Engineer: The target is a DUF4252 domain-containing protein from Bacteroides: MKKLYILLLFVLCTPLLKAQNFTKLIDKYKGKPDVTVLNLDKKMLSSMGKDVQQYGIEEIQILSLDECDKSLIQAFNKDIEAIKPDGEYETLVKSVEEDEFAHILIKAKDHVISEMVILSGEEDEGALVWLKGSLDSNNLGFVNYYLNK

The starting antibody Fv, numbered sequentially along each chain, is: VH: DVQLQESGPSLVKPSQTLSLTCSVTGDTELVPVLSWIRKFPGNRLEYMGYVLKSGFTTYNPSLKSRISITRDTSKNQYYLDLNSVTTEDTATYYCANHQLDYWGQGTLVTVSA VL: DIVLTQSPATLSVTPGNSVSLSCRASQSNGLPAHWYQQKSHESPRLLIKATSTRVSGIPSRFSGSGSGTDFTLSINSVETEDFGMYFCQQNTLSLSTFGGGTKLEIK

Computed backbone of the complex, before any changes:
Amino acid sequence: MKKLYILLLFVLCTPLLKAQNFTKLIDKYKGKPDVTVLNLDKKMLSSMGKDVQQYGIEEIQILSLDECDKSLIQAFNKDIEAIKPDGEYETLVKSVEEDEFAHILIKAKDHVISEMVILSGEEDEGALVWLKGSLDSNNLGFVNYYLNK
Amino acid sequence: DVQLQESGPSLVKPSQTLSLTCSVTGDTELVPVLSWIRKFPGNRLEYMGYVLKSGFTTYNPSLKSRISITRDTSKNQYYLDLNSVTTEDTATYYCANHQLDYWGQGTLVTVSA
Amino acid sequence: DIVLTQSPATLSVTPGNSVSLSCRASQSNGLPAHWYQQKSHESPRLLIKATSTRVSGIPSRFSGSGSGTDFTLSINSVETEDFGMYFCQQNTLSLSTFGGGTKLEIK
Repeated sequence: MKKLYILLLFVLCTPLLKAQNFTKLIDKYKGKPDVTVLNLDKKMLSSMGKDVQQYGIEEIQILSLDECDKSLIQAFNKDIEAIKPDGEYETLVKSVEEDEFAHILIKAKDHVISEMVILSGEEDEGALVWLKGSLDSNNLGFVNYYLNK
Repeated sequence: DVQLQESGPSLVKPSQTLSLTCSVTGDTELVPVLSWIRKFPGNRLEYMGYVLKSGFTTYNPSLKSRISITRDTSKNQYYLDLNSVTTEDTATYYCANHQLDYWGQGTLVTVSA
Repeated sequence: DIVLTQSPATLSVTPGNSVSLSCRASQSNGLPAHWYQQKSHESPRLLIKATSTRVSGIPSRFSGSGSGTDFTLSINSVETEDFGMYFCQQNTLSLSTFGGGTKLEIK
């Protein structure tokens, strides 16, 4: 469990068609054994205190496979390694090492990052973190962890 | 394999705009984000900013009023403009990828009357 | 934001001896540090990534360690080609930050 401290249950139906790659990926894994899924909307985030709100985050979706069987982790890691930039999301950081993978994609408009997707995988880890809002990187310490991975 | 190459004038007069080009050749997918860095005569490195292929930029606050980083994705070229230069802008200028593991060879720009 | 302070500014060593170069972050941010070598008239070269991972092709006499605010680059049995500048660095989403550098020179 690297920097992902929050565990809650949620269901997100019928996502925006333009963002279906990440919704489809979450949907593929969210029902599998020992997969952790957390979905925090703006209402829940506002109730968690001032520290979370100051980051400009309005939604968080987290998928973690850190507690899963190795075969499921490997399948997830293969899926995230296949993700490429498209017309909406572009790569900010991509790091591929022997047993480690990190890929950060952003969606930006008008000089503001409106979405950030963090894809991370190792032999015994797999995670997707999807942030939405008006993101200010200077206030996202856990994001900086992935940027240096 | 990817190669980055800086080009532009080696001498710029004070108060003018310093303009440089970075050309990326080879496996350009290894450079999704292009960064500009400079090294001053005292060997201090300063990260200047970066640009994504979409044109999204982030700039060093110390340069924010003077710097512009742009690109032409059809040419795989990236541009640095630094306005209103002084002799303190004399440095070797590098382009690099975001993770700073691919660097150009650098180009020395002297700001002198 | 984060300032990386390297010490010493200059380190004189006789080839064959071992040295350690220090890098300190102004506050703990949980980030690893990266190490670069730059010889005269060359571009910076990444030696160590993520505090301790040696980049492919880098001699085993180079190693990195540290955590929190304190990071160290060690060079065992310094060779003549190792002289030059050494920089530590951390990435953030907005900007990368470099240390002030350590010049490694012959004693």

Analyst: All structures and effects on binding here are computational judgments, not measurements.

Engineer: With H: and L: marking the antibody's heavy and light chains, and target residues unprefixed, what does H:L52I/L:N91Y do?

Analyst: It is predicted to be strongly damaging, so the starting design remains the baseline. H:L52 in CDR-H2 rests against target E90 and I106, and the backbone of L:N91 in CDR-L3 hydrogen-bonds to N148. The variant has no reliable placement, and either edit could be responsible.

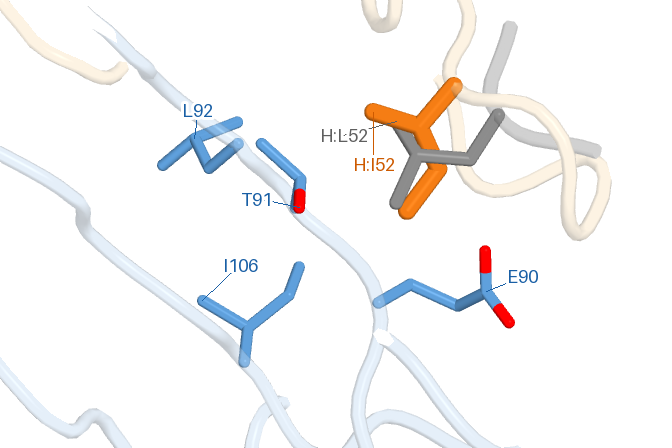
H:L52I near target E90, L92 and I106, with the old side chain gray, the new one orange and target residues blue. Throughout, dashed lines are the polar contacts of just the one model drawn; the text goes by what most predictions agree on, which may be fewer bonds.

Engineer: What about H:P32L/L:L93T?

Analyst: This pair is predicted to be severely damaging. H:P32 in CDR-H1 meets T91, while L:L93 nestles among L92, M116, S137 and L147 and makes a backbone hydrogen bond to N144. Threonine may cover that largely nonpolar patch poorly, but no dependable complex emerges to check.

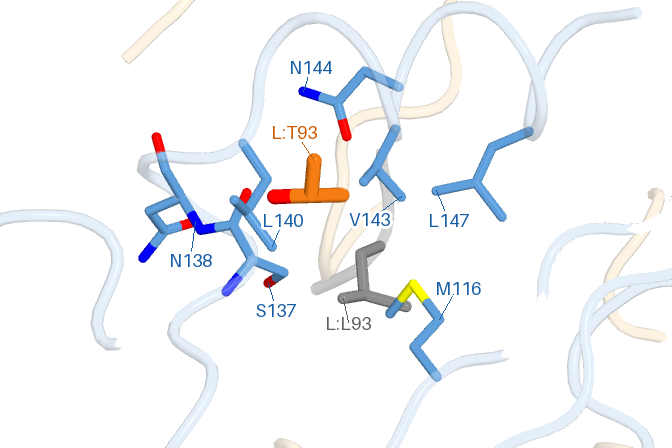
L:L93T overlaid on the baseline pose, near target M116, S137, N144 and L147.

Engineer: And H:F56Y/H:H98F?

Analyst: These edits are predicted to be advantageous and enter the baseline. Tyrosine keeps phenylalanine's contacts with A108, H111 and I113. In CDR-H3, H:H98 reaches only L92, whereas H:F98 spans L92, V93 and L147, plausibly because a nonpolar ring suits this hydrophobic cluster. The H:K53 backbone gains a hydrogen bond to E90, though H:Q99 loses one to K94 and H:Y50 leaves L92.

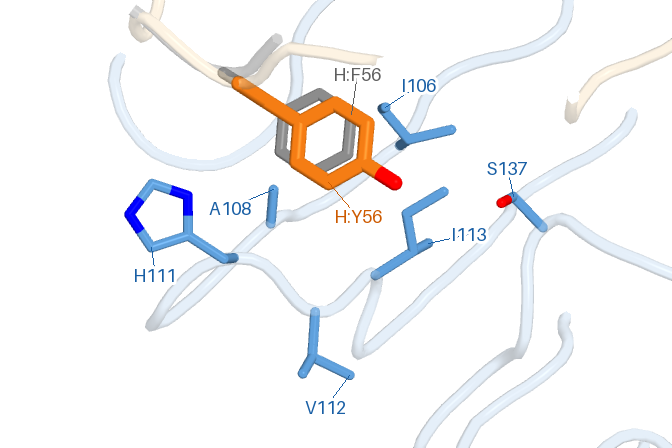
H:F56Y beside target A108, H111 and I113.

Engineer: How does H:P32V/H:Y56A fare?

Analyst: It is predicted to be damaging. Valine still meets T91, but alanine gives up the ring's packing and merely grazes D110, H111 and S137. The antibody shifts, and H:L52 and H:S54 lose contacts with E90. The ring may help seat CDR-H2.

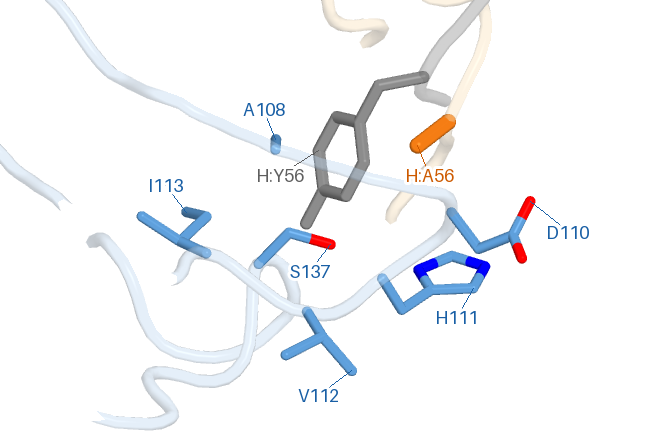
H:Y56A near target A108, D110, H111 and I113.

Engineer: What happens with H:L52H/H:S54R?

Analyst: The variant is predicted to be badly damaging, and its position on the target is uncertain. H:S54 normally hydrogen-bonds to E90 through both backbone and side chain. Arginine complements glutamate in charge, but it and histidine may be too bulky for this close approach.

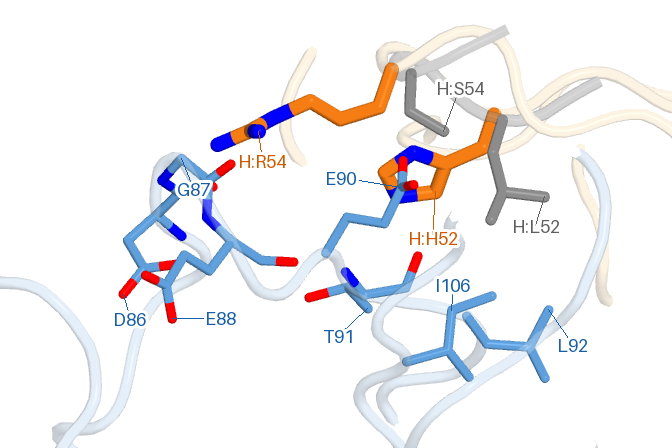
H:L52H/H:S54R overlaid on the baseline pose, near target E88, E90 and I106.

Engineer: What of H:V33T/H:L52T?

Analyst: Together they are predicted to be advantageous, and both carry forward. H:T33 keeps valine's contact with L92 and adds a hydrogen bond to its backbone. H:T52 gives up I106 but hydrogen-bonds to E90, and H:Y50 returns to L92. Small hydroxyl side chains appear to suit the polar groups along this strand.

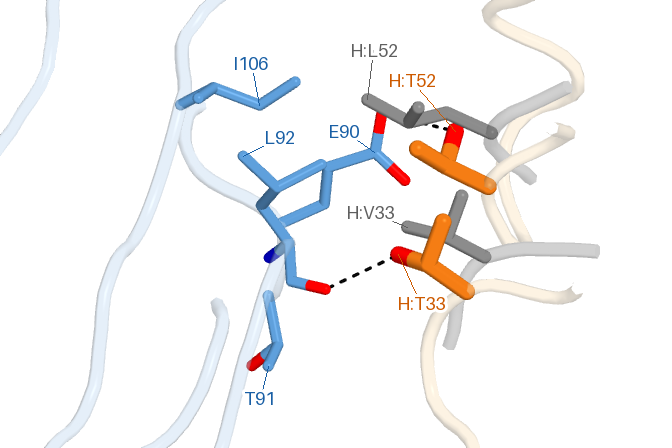
H:V33T/H:L52T alongside target E90, T91 and L92.

Engineer: And L:P32S/L:L93I?

Analyst: That is predicted to be tolerated, with no gain to change the baseline. The antibody repositions, and serine in CDR-L1 meets Y145 instead of N148. Isoleucine abandons leucine's contacts with I113, M116, S137 and N144, only brushing Q54, Y55 and N139. New links, including a salt bridge from H:E29 to K94, may compensate.

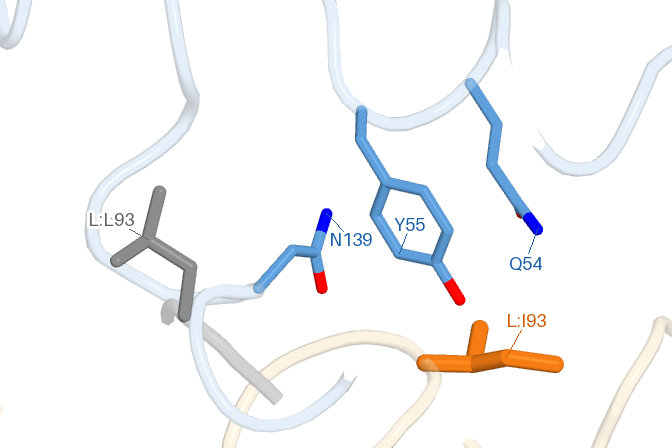
L:L93I near target Q54, Y55 and N139, with the baseline antibody overlaid on the variant's pose.

Engineer: How about H:P32V/L:L93Y?

Analyst: This combination is predicted to be damaging. Valine holds the T91 contact, but tyrosine leaves leucine's site and skims D136, N138 and N139. L:N91 also loses the packing and hydrogen bond it has with L147 in the baseline. The ring may fit poorly where leucine sits.

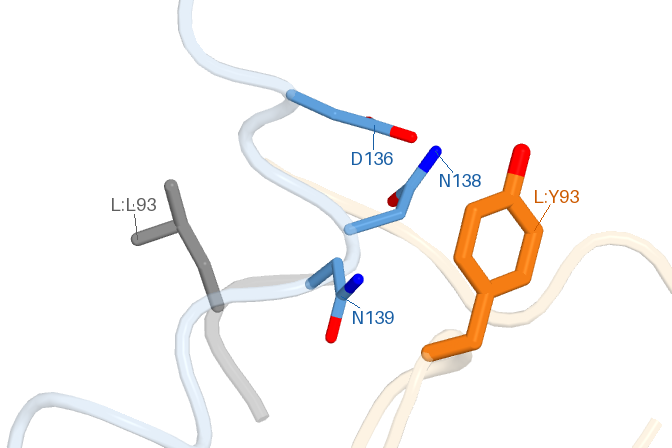
L:L93Y near target D136, N138 and N139, with the baseline antibody overlaid on the variant's pose.

Engineer: What does H:T33V/H:Y50F do?

Analyst: It is predicted to be tolerated, and the baseline stands. Valine touches L92 without threonine's hydrogen bond, and phenylalanine makes no lasting contact where H:Y50 meets L92. Neither hydroxyl seems essential, which hints that H:L52T matters more in the earlier threonine pair.

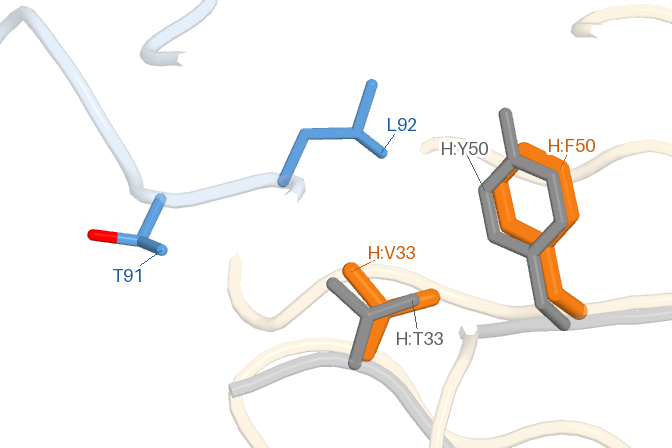
H:T33V/H:Y50F beside target T91 and L92.

Engineer: And H:P32L/L:Q90L?

Analyst: The edits are predicted to be damaging. H:L32 meets T91 as proline does, and L:L90, like glutamine, hardly reaches N148. However, L:T92 and L:L93 both lose hold of N144, suggesting an indirect disturbance of CDR-L3.

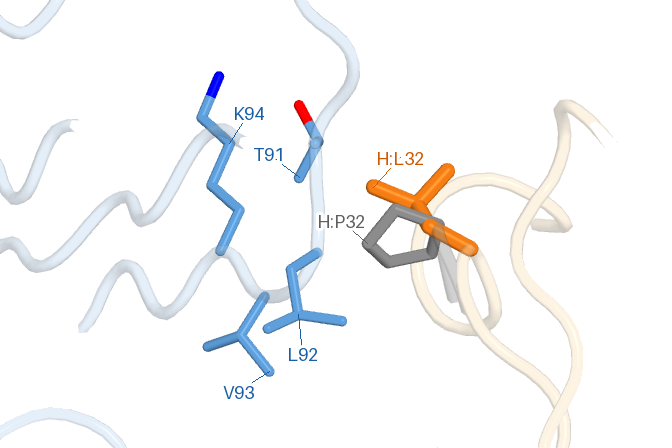
H:P32L beside target T91, L92 and V93.

Engineer: What comes of H:Y50E/H:Q99Y?

Analyst: They are predicted to be heavily damaging, with no trustworthy binding arrangement. H:Y50 and H:Q99 lie against L92 and V93, respectively. A charge beside that hydrophobic surface could be costly, as could a bulky ring in CDR-H3.

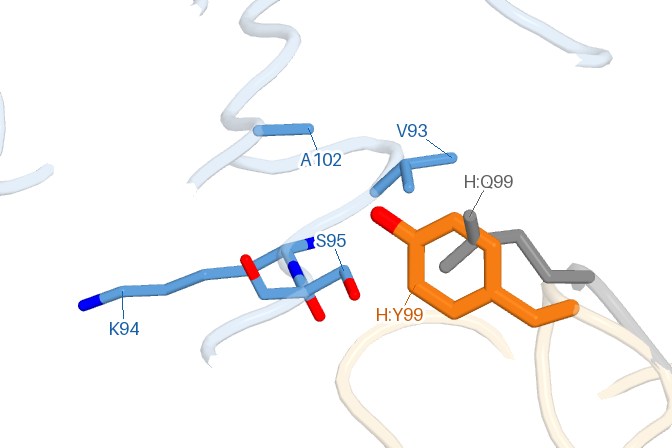
H:Q99Y overlaid on the baseline pose, near target V93, K94 and S95.

Engineer: How does L:L31W/L:S94T compare?

Analyst: It is predicted to be damaging. Tryptophan contacts G141 rather than leucine's partner N144. Serine touches S137 and hydrogen-bonds to N138, whereas threonine only grazes N138. L:N91 loses L147 and N148, so the added bulk may displace the light chain from the target helix.

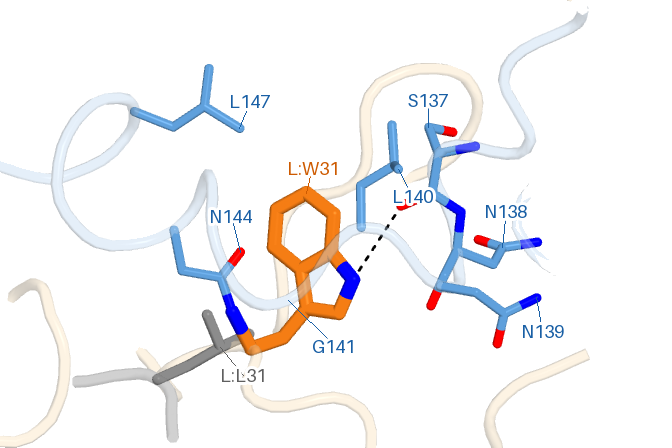
L:L31W near target G141, N144 and L147.

Engineer: What about H:T33Y/L:P32L?

Analyst: This variant is predicted to be very damaging and cannot be placed with confidence. H:T33 sits against L92 and L:P32 against N148. Both replacements are larger, so crowding at either site is plausible.

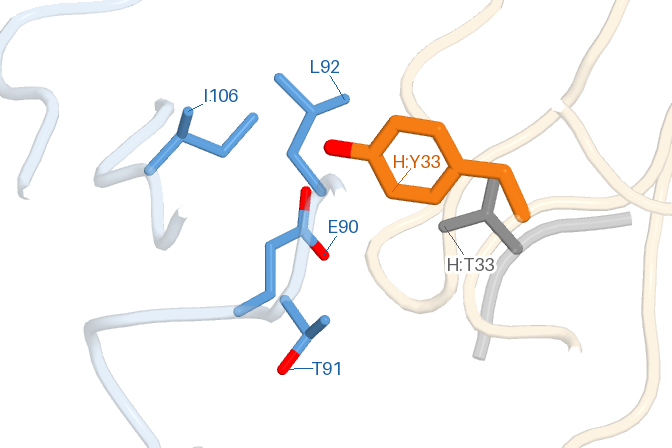
H:T33Y near target E90, T91 and L92.

Engineer: And H:Q99N/L:T92S?

Analyst: The pair is predicted to be advantageous and joins the baseline. Asparagine keeps glutamine's V93 contact, while serine trades threonine's packing against N144 for faint contact with N144 and L147. L:L31 gains Y145. Smaller side chains may ease the fit, but the contacts do not clearly explain the improvement.

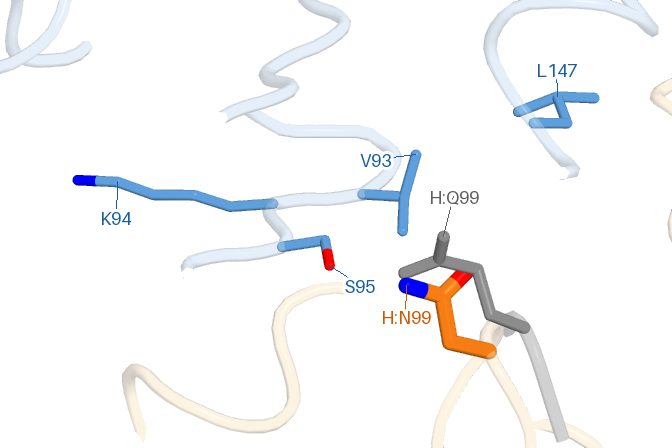
H:Q99N beside target V93, K94 and S95.

Engineer: What happens with H:P32S/H:T52Y?

Analyst: It is predicted to be strongly damaging. Serine scarcely reaches T91. Tyrosine lies against L92 and I106 but forfeits threonine's hydrogen bond to E90, and H:T33 loses its bond to the L92 backbone. Nonpolar contact seems a poor substitute for that polar hold.

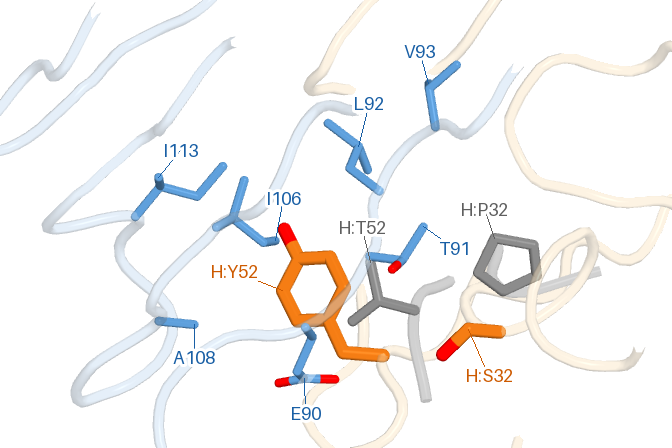
H:P32S/H:T52Y near target E90, T91, L92 and I106.

Engineer: How about H:T52L/L:N91Q?

Analyst: These edits are predicted to be damaging. Leucine touches E90, L92 and I106, but both threonine's and H:K53's hydrogen bonds to E90 vanish. Glutamine exchanges asparagine's hold on L147 and N148 for a backbone bond to N144, and L:P32 leaves N148. Either loss could be responsible.

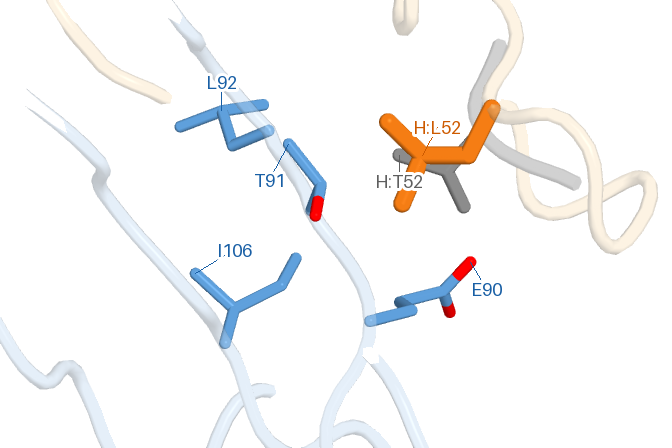
H:T52L beside target E90, L92 and I106.

Engineer: And L:N91T/L:S92T?

Analyst: They are predicted to be tolerated, leaving the baseline unchanged. L:T91 loses asparagine's L147 contacts but keeps the backbone bond to N148, and L:T92 sits more firmly against N144 than serine does. The changes may offset each other.

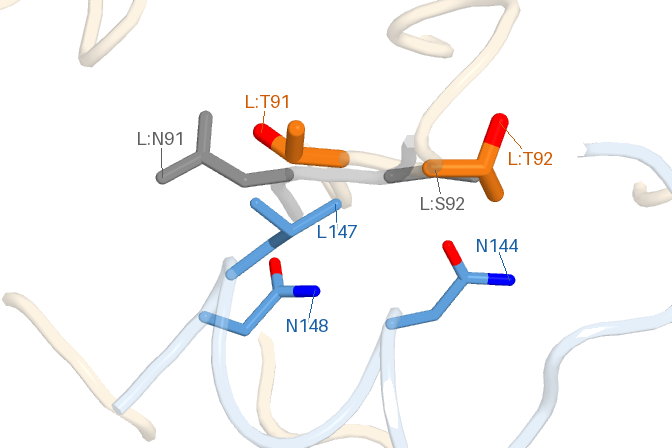
L:N91T/L:S92T beside target N144, L147 and N148.

Engineer: Which design is best overall?

Analyst: The one carrying H:V33T/H:L52T/H:F56Y/H:H98F/H:Q99N/L:T92S, which is predicted to be strongly advantageous over the start and has a confidently modelled interface: VH: DVQLQESGPSLVKPSQTLSLTCSVTGDTELVPTLSWIRKFPGNRLEYMGYVTKSGYTTYNPSLKSRISITRDTSKNQYYLDLNSVTTEDTATYYCANFNLDYWGQGTLVTVSA VL: DIVLTQSPATLSVTPGNSVSLSCRASQSNGLPAHWYQQKSHESPRLLIKATSTRVSGIPSRFSGSGSGTDFTLSINSVETEDFGMYFCQQNSLSLSTFGGGTKLEIK

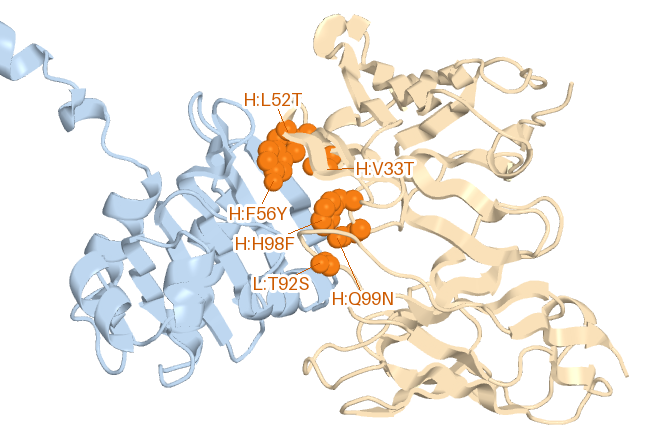
The final complex, with the target pale blue, the antibody pale orange and the changed side chains as orange spheres.

Engineer: What does this target want from a binder?

Analyst: Along the strand from E90 to V93, the predictions favor small hydroxyl side chains at H:52 and H:54 to bond with E90, and threonine or valine at H:33 against L92. They favor aromatic rings at H:56, over A108, H111 and I113, and at H:98, over L92, V93 and L147, with asparagine at H:99 beside V93.

Around the helix bearing N144 and N148, they favor asparagine or threonine at L:91, serine at L:94, and leucine at L:31 and L:93, although isoleucine at L:93 is tolerated in a shifted complex. L:H34 hydrogen-bonds to N148 and L:K49 forms a salt bridge with E97, but neither is tested.

The predictions disfavor bulky residues at H:33, H:52, H:54, L:31 and L:93, a negative charge at H:50, removing the H:56 ring, and replacing H:P32. Because every edit comes in a pair, each single-position preference remains an inference.